# Reading a minibinder's interface with a response regulator, mutation by mutation

Our starting design is an 87-residue minibinder set against a Saccharomonospora response regulator, a protein with a CheY-like receiver domain and a winged-helix DNA-binding domain. The target sequence may cover only one domain.

Target: MVATRVLALENDPGAALALRLTFERAGYEVVLSFDGQSGPRLAGEQRPDLVVVDCELLGADPRPLLDRIRDRADVPMLLLTSPHLAENGYEGADGWLARPFTGEELLAEVEALLHPAGSDRG

Starting design: SEEEEEEAEFLRGLAPYVLYLNERGEDASREIREMYPSAAALRRLIEEFRRVRRRRPPPFSSFSDEQLDFVIAEAEKALAEVEAEEQ

Modelled complex:
């Protein structure tokens, strides 16, 4: 069995630890980058099943970075946002999750993105 | 100061992260170098952790001396590697 791989772009070590604990305890493999500009390269090289991008790493506009990642990898992208950024940064990702959130909420959103059709009967 | 409080918050997250990397057998000094790519920044980081080690402010009261000494040692290893590359 090959573990599902998550590429996480995060520049704060406390947040990075929280992500790794949440994902690795759930059985995911995590590739972490503290430099968001390495994200597109890592997305192509590491072949993740999903990319998580912390918008606080991105500053004012995440769209150019998200576009570059999309150019390298055809996988779901989840944007971690704050209340102040959620209104403006959402459209460049497949999903988003605004802080504050729990590990359970993070995992639920990731599962929904990895398995977008639960049933043809909605 | 506000700058000292921001550094303390960042160090509060960094120490547990370094210890986690060690538990997994991963190279913590490499991760520290990516966060602090200059020798000057690493020297300041080391000095702050030495101060934390001595004074043991509340976020760090749950860490043992050995755990904090390990974090300092990994930062010192990172500094040595950066200084070798800057020659």
């Amino acid at each position: 069995m090959v573990a599902t791989r998550v590429l996480a772009l995060e520049n704060d070590p406390g947040a990075a630890l929280a992500l790794r604990l949440t994902f690795e305890r759930a059985g995911y493999e995590v590739v972490l980058s503290f430099d968001g500009q390495s994200g597109p390269r890592l997305a192509g090289e590491q072949r993740p099943d999903l990319v998580v991008v912390d918008c606080e790493l991105l500053g004012a506009d995440p769209r150019p970075l998200l576009d570059r990642i999309r150019d390298r990898a055809d996988v779901p992208m989840l944007l971690l946002t704050s209340p102040h950024l959620a209104e403006n940064g959402y459209e460049g990702a497949d999903g988003w999750l605004a802080r504050p959130f729990t590990g359970e909420e993070l995992l639920a959103e990731v599962e929904a993105l990895l398995h977008p059709a639960g049933s043809d009967r909605g | 100061s506000e700058e000292e409080e921001e550094e303390a918050e960042f160090l509060r997250g960094l120490a547990p992260y370094v210890l986690y990397l060690n538990e997994r057998g991963e190279d913590a000094s490499r991760e520290i170098r990516e966060m602090y790519p200059s020798a000057a920044a690493l020297r300041r980081l080391i000095e702050e952790f030495r101060r934390v080690r001595r004074r043991r402010p509340p976020p760090f009261s749950s860490f043992s001396d050995e755990q904090l000494d390990f974090v300092i040692a990994e930062a010192e290893k990172a500094l040595a590697e950066v200084e070798a590359e800057e020659q």

The binder lays its first helix along a target helix. Binder F10 and L14 rest on target P13, while binder Y17 reaches across target P13, A16, L17, R20, L32 and F34. Farther along, binder Y20 lies against target L17, R20 and L21 and hydrogen-bonds to target E24.

Binder R24 forms a salt bridge with that same glutamate, though it also sits near the like-charged target R20, which pairs with E26 in the binder's loop. From the second helix, binder M35 meets target P13 and F34.

All structures and binding changes here come from computation, with nothing measured in the lab. Each design is made from, and compared with, the best one so far, which we call the parent sequence.

## 1. G13S+E26F

What does G13S+E26F do to predicted binding? It weakens it, so the parent sequence stays.

Binder G13 only grazes target P13 and G14, and binder E26 makes a salt bridge with target R20. The variant has no reliable pose. Serine may crowd a close approach, and phenylalanine cannot pair with a charge, but either mutation could be responsible.

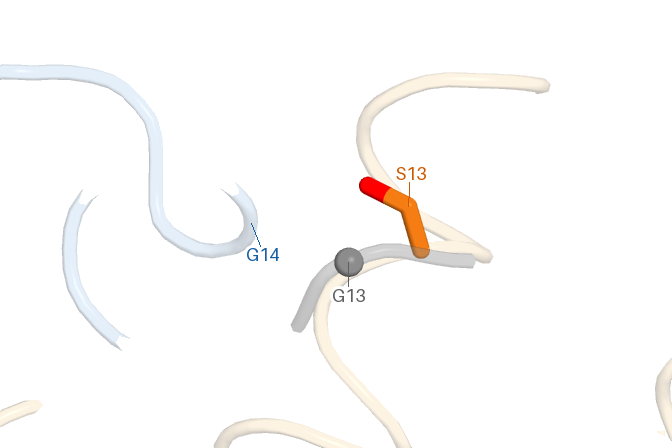
G13S overlaid on the parent's pose near target G14, with the old side chain in gray, the new one in orange and target residues in blue. Each close-up shows one of several predicted models, with close polar atoms joined by dashes; a bond that most other predictions lack is treated as absent in the text.

## 2. G13R+E31Y

Is G13R+E31Y predicted to be a stronger binder? No, a weaker one, and it is dropped.

Binder G13 and E31 make only glancing contact, the latter with target F34. With arginine and tyrosine in their places, the binder's position becomes uncertain. Added bulk at either site could be the cause.

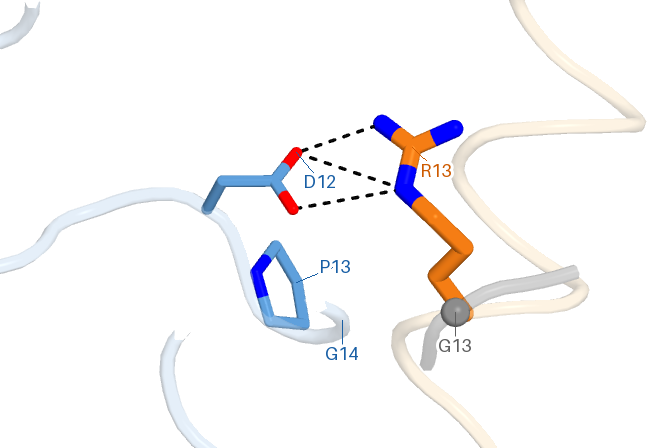
G13R beside target D12, P13 and G14.

## 3. G13K+Y20V+R24H

Would G13K+Y20V+R24H likely compromise the binder's hold? Yes, the predicted hold loosens, and we keep the parent sequence.

No dependable pose emerges, and there are several possible reasons. Lysine adds a long chain at binder position 13. Valine lacks the reach of binder Y20 toward target L17, R20 and L21, and histidine is a poor substitute for binder R24 in a salt bridge with target E24.

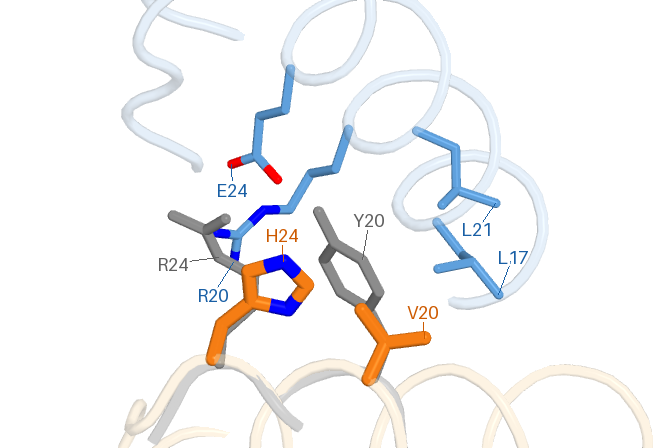
Y20V and R24H overlaid on the parent's pose, with target L17, R20, L21 and E24.

## 4. G13L

What's the effect of G13L on modelled binding? Negative. The glycine stays.

Here binder position 13 changes alone, and that is enough to leave the pose unresolved. Glycine's light touch on target P13 and G14 may mean that the helices pass too closely for a larger residue, which would also fit the earlier serine, arginine and lysine designs.

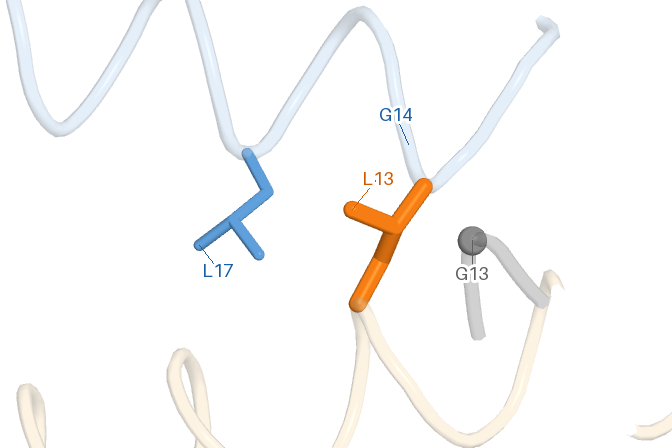
G13L next to target G14 and L17.

## 5. L21Q

Is the L21Q variant expected to bind more strongly? No, it is predicted to bind more weakly and is set aside.

Binder L21 only brushes target R20, yet with glutamine there the binder cannot be placed reliably. So faint a contact doesn't explain the result. The leucine may help hold the binder's own helices together.

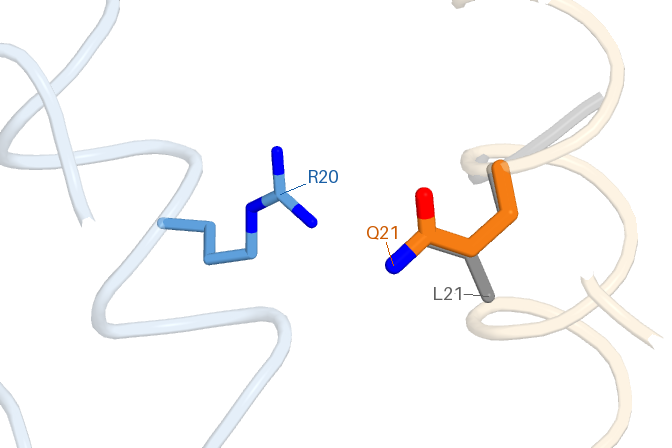
L21Q overlaid on the parent's pose near target R20.

## 6. F10R+E31M

Is F10R+E31M likely to compromise the hold on the target? No, the predicted hold tightens greatly, and this becomes the parent sequence.

Binder R10 still lies against target P13, as phenylalanine did, and adds a hydrogen bond to the backbone of target N11. Binder M31 settles onto target F34, which the glutamate hardly reached, and binder E34 now leans on that ring too.

Both mutations make chemical sense. Arginine has a greasy stem and a hydrogen-bonding tip, while flexible, nonpolar methionine suits an aromatic face. This design alone cannot divide the credit.

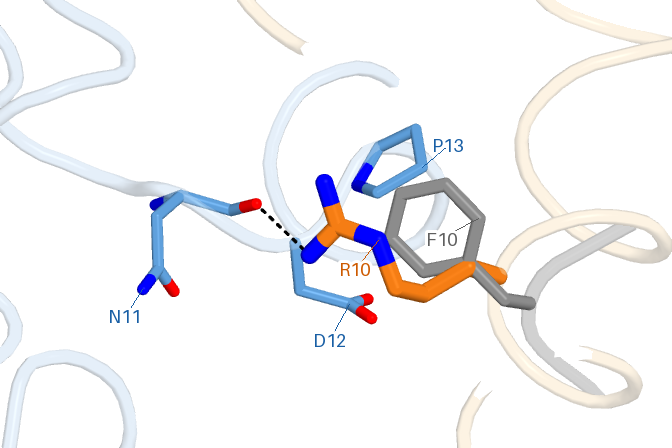
F10R with target N11, D12 and P13.

## 7. R24M

How does R24M affect predicted binding? Negatively, so the arginine is kept.

In this parent, binder R24 sits near target R20, an apparent repulsion. Methionine removes that charge, but makes no lasting contact with the target, and the binder adopts a different pose. The arginine may help set the orientation, perhaps through target E24, its partner in the starting design.

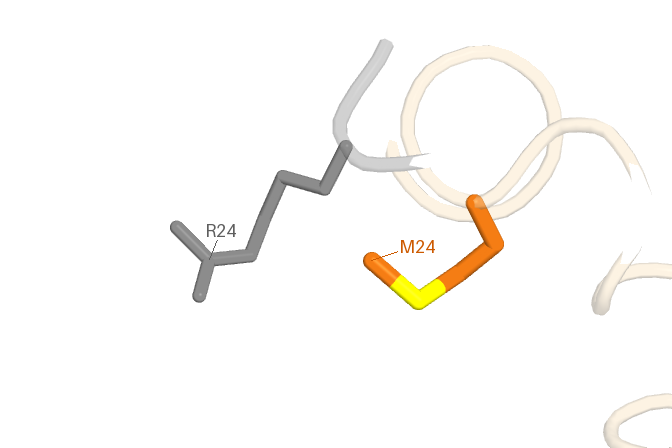
R24M, with the old binder overlaid on the new pose and no target residue close enough to draw.

## 8. Y17D

Does Y17D make a stronger binder in the prediction? No, a far weaker one, and it is discarded.

Binder Y17 spans target P13, A16, L17, R20 and F34 at the middle of the site. Aspartate leaves no trustworthy pose, probably because it trades a broad ring for a short, charged group on a mostly nonpolar surface.

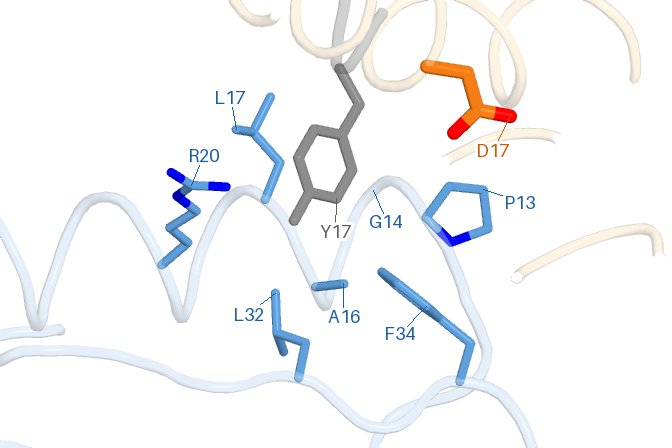
Y17D overlaid on the parent's pose among target P13, G14, A16, L17, R20, L32 and F34.

## 9. G13W+M35Y

Would G13W+M35Y be expected to loosen the binder's grip? Yes, severely, so the parent sequence stands.

Tryptophan takes the place of binder G13, where space already looks scarce. A rigid tyrosine replaces binder M35, which fits against target P13 and F34. The pose becomes uncertain, and crowding at either position could account for it.

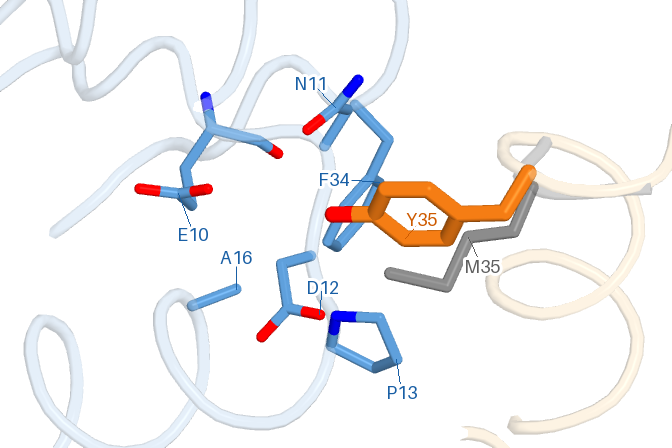
M35Y overlaid on the parent's pose near target E10, N11, D12, P13, A16 and F34.

## 10. Y20W

What is the computed effect of Y20W on binding? Neutral. The parent sequence is unchanged.

Binder W20 covers target L17, R20 and L21 just as tyrosine does, but gives up the hydrogen bond to target E24. Either that bond contributes little or the larger ring makes up for it.

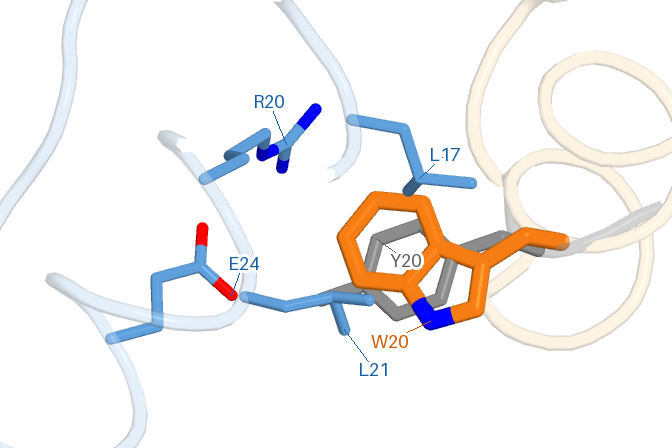
Y20W against target L17, R20, L21 and E24.

## 11. Y17S+L21M

Is Y17S+L21M a stronger binder by prediction? No, it is much weaker and goes no further.

Serine is too small to cover the stretch from target P13 to F34 that binder Y17 occupies, and no settled pose remains. Losing the ring is the likelier cause, given Y17D, though replacing binder L21 near target R20 may contribute.

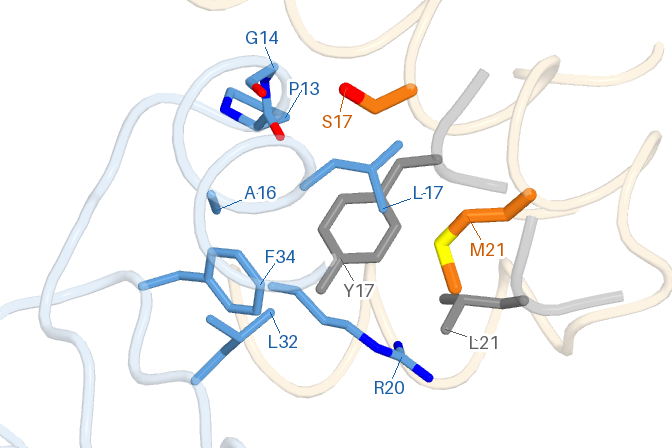
Y17S and L21M with target P13, G14, A16, L17, R20, L32 and F34.

## 12. P16F

Would P16F likely compromise the hold? Unlikely; the modelled hold tightens, and this design is the new parent sequence.

Proline and phenylalanine at binder position 16 both just skim target L17, so contacts don't explain the gain. Proline cannot donate the backbone hydrogen bond a helix normally uses, and removing it may steady the helix right beside binder Y17.

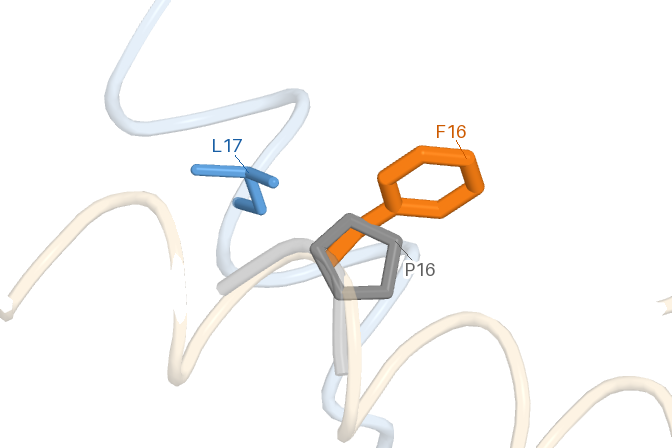
P16F near target L17.

## 13. F16L+Y20W+E34Q

What's the predicted effect of F16L+Y20W+E34Q on binding? Positive, and all three mutations pass into the parent sequence.

Binder L16 skims target L17 as phenylalanine did. Binder W20 keeps the tyrosine's packing without its hydrogen bond to target E24, and binder Q34 lies on target F34 as glutamate did.

No new contact at these positions accounts for the gain. Y20W was neutral alone, which hints at leucine's liking for helices or the loss of a charge beside the target's ring, but neither is tested separately.

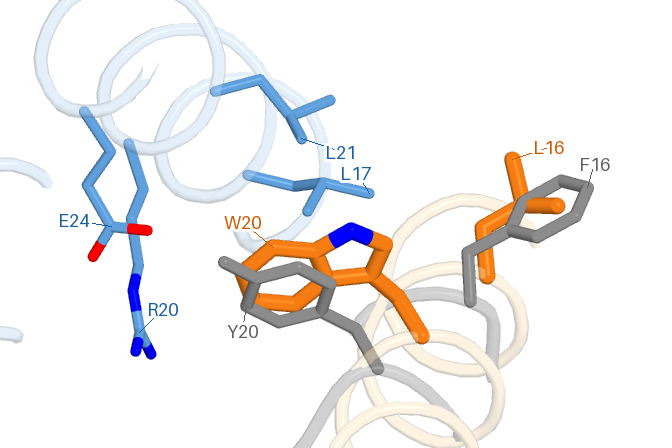
Y20W and F16L with target L17, R20, L21 and E24.

## 14. Q34L

Is the Q34L variant predicted to bind more tightly? No, it binds about as well in the prediction, so glutamine stays.

Leucine and glutamine at binder position 34 both rest on target F34. The contact seems to need only a side chain of adequate reach, with no evident reward for making it greasier.

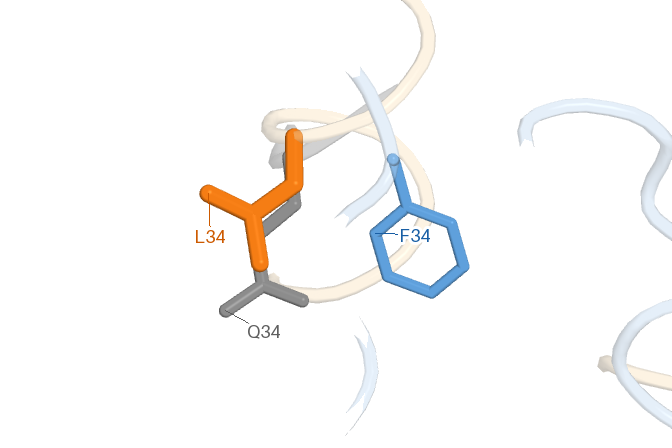
Q34L beside target F34.

## 15. R10F

Is R10F likely to weaken the binder's hold? Yes, the computed hold slips, and we keep the arginine.

Restoring phenylalanine at binder position 10 preserves the contact with target P13 but removes the hydrogen bond to the backbone of target N11. Binder Q34 also loses touch with target F34. This reversal isolates a benefit of arginine, whose tip may anchor this end of the interface.

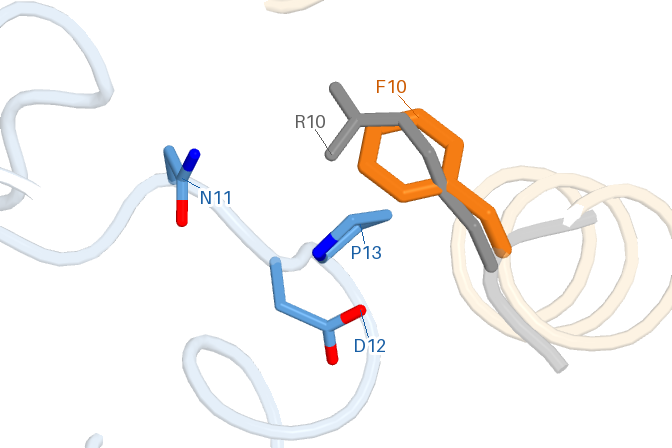
R10F near target N11, D12 and P13.

## 16. E26T

What effect is E26T expected to have on binding? A strongly negative one, so it is not carried forward.

Short, uncharged threonine cannot replace the salt bridge from binder E26 to target R20, and it finds no stable partner. Binder R24 also loses its position near target R20 and its salt bridge to target E24, present in this parent. Binder Y17 gains a hydrogen bond to target R20, apparently too little to compensate. The glutamate seems to organize this whole charged cluster.

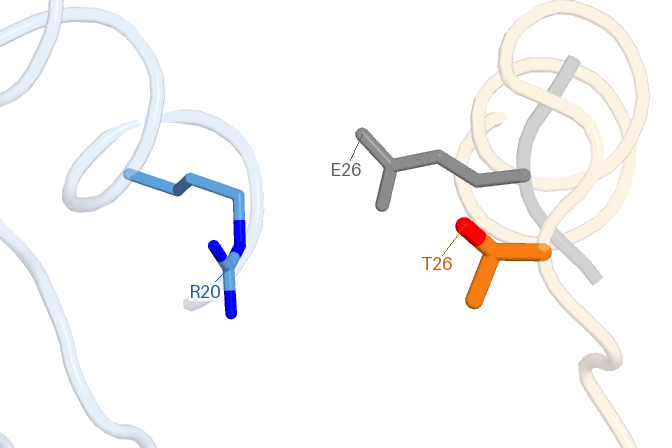
E26T with target R20.

## 17. E9R+R30E

Is E9R+R30E modelled as a stronger binder? No, it comes out about level, and the parent sequence is retained.

Neither original binder residue has a persistent target contact. The new R9 forms a salt bridge with target D12, while E30 stays unengaged. An exposed charge pair at the rim may be worth little in water, or the second mutation may offset it.

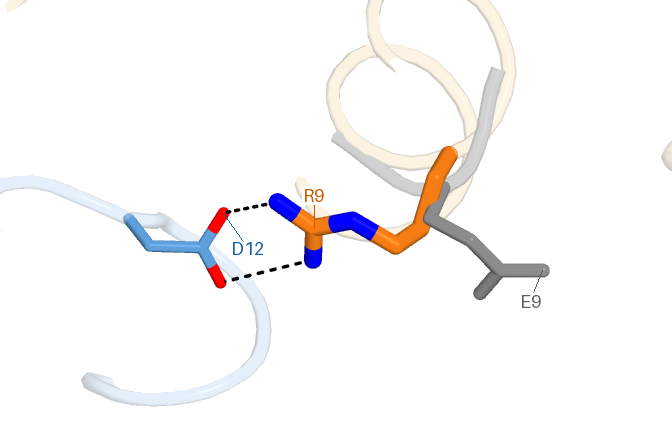
E9R beside target D12.

## 18. Y17W+M35N

Would Y17W+M35N probably compromise the hold? Yes, the predicted loss is large, and both mutations are dropped.

In this parent, binder Y17 lies on target P13, A16, L17 and F34, with binder M35 sharing P13 and F34. The variant has no convincing pose. Tryptophan may be too big for the spot, or asparagine too short and polar to stand in for methionine.

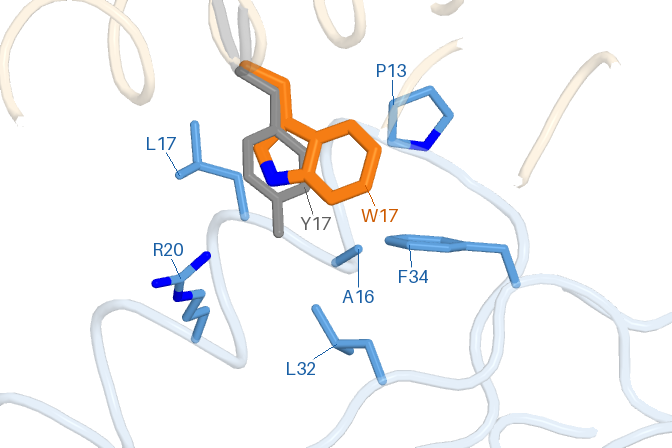
Y17W overlaid on the parent's pose among target P13, A16, L17, R20, L32 and F34.

## 19. L14Y+E26Y

What does L14Y+E26Y do to computed binding? It weakens it sharply, leaving the parent sequence in place.

Binder L14 normally sits on target P13, and binder E26 pairs with target R20. With tyrosine at both positions, the binder cannot be placed with confidence. Losing the negative charge could be enough, as E26T suggests, so the effect of L14Y remains unknown.

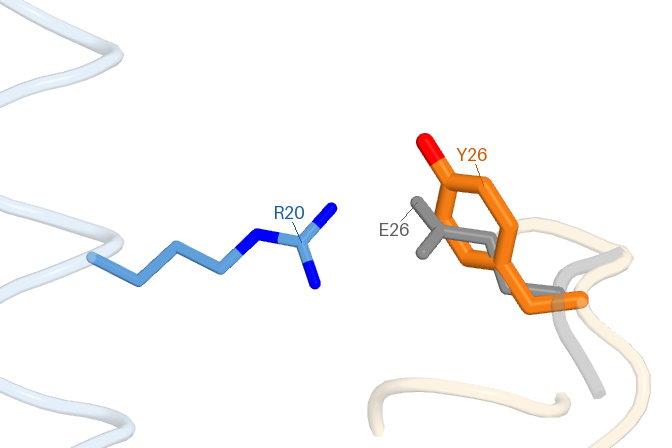
E26Y overlaid on the parent's pose near target R20.

## What this target wants

The best design overall is design 13, which differs from the start by F10R+P16L+Y20W+E31M+E34Q. Its interface is modelled with confidence, and its predicted binding is far better than the starting design's.

Final design: SEEEEEEAERLRGLALYVLWLNERGEDASRMIRQMYPSAAALRRLIEEFRRVRRRRPPPFSSFSDEQLDFVIAEAEKALAEVEAEEQ

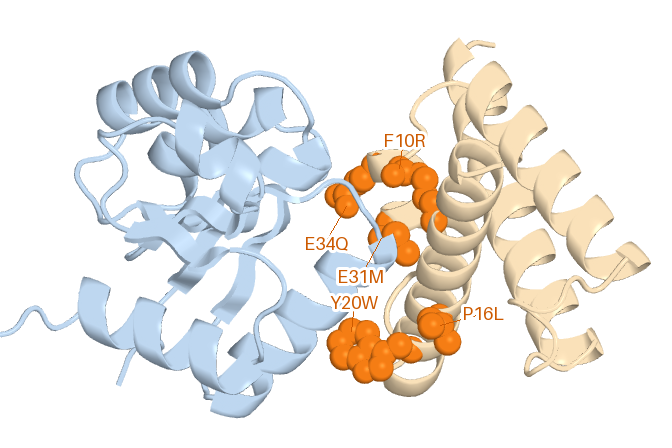
The final complex, with the target in pale blue, the binder in pale orange and side chains that differ from the start as orange spheres.

The predictions favor a nonpolar center built around binder Y17, with binder L14 and M35 on target P13 and binder M31 and M35 on target F34. These leucine and methionine contacts belong to the best design, though none is tested alone. Tyrosine or tryptophan at binder position 20 covers target L17, R20 and L21, and glutamine or leucine serves at position 34.

At the edges, the predictions favor specific polar partners: arginine at binder position 10 for the backbone of target N11, glutamate at 26 for target R20, and arginine at 24 within reach of target E24.

They also favor keeping binder G13 and L21 and replacing the proline at 16, despite how little these positions touch the target. The changes to avoid are added bulk at binder position 13, a small polar residue at 17, glutamine at 21, and loss of the charge at 24 or 26.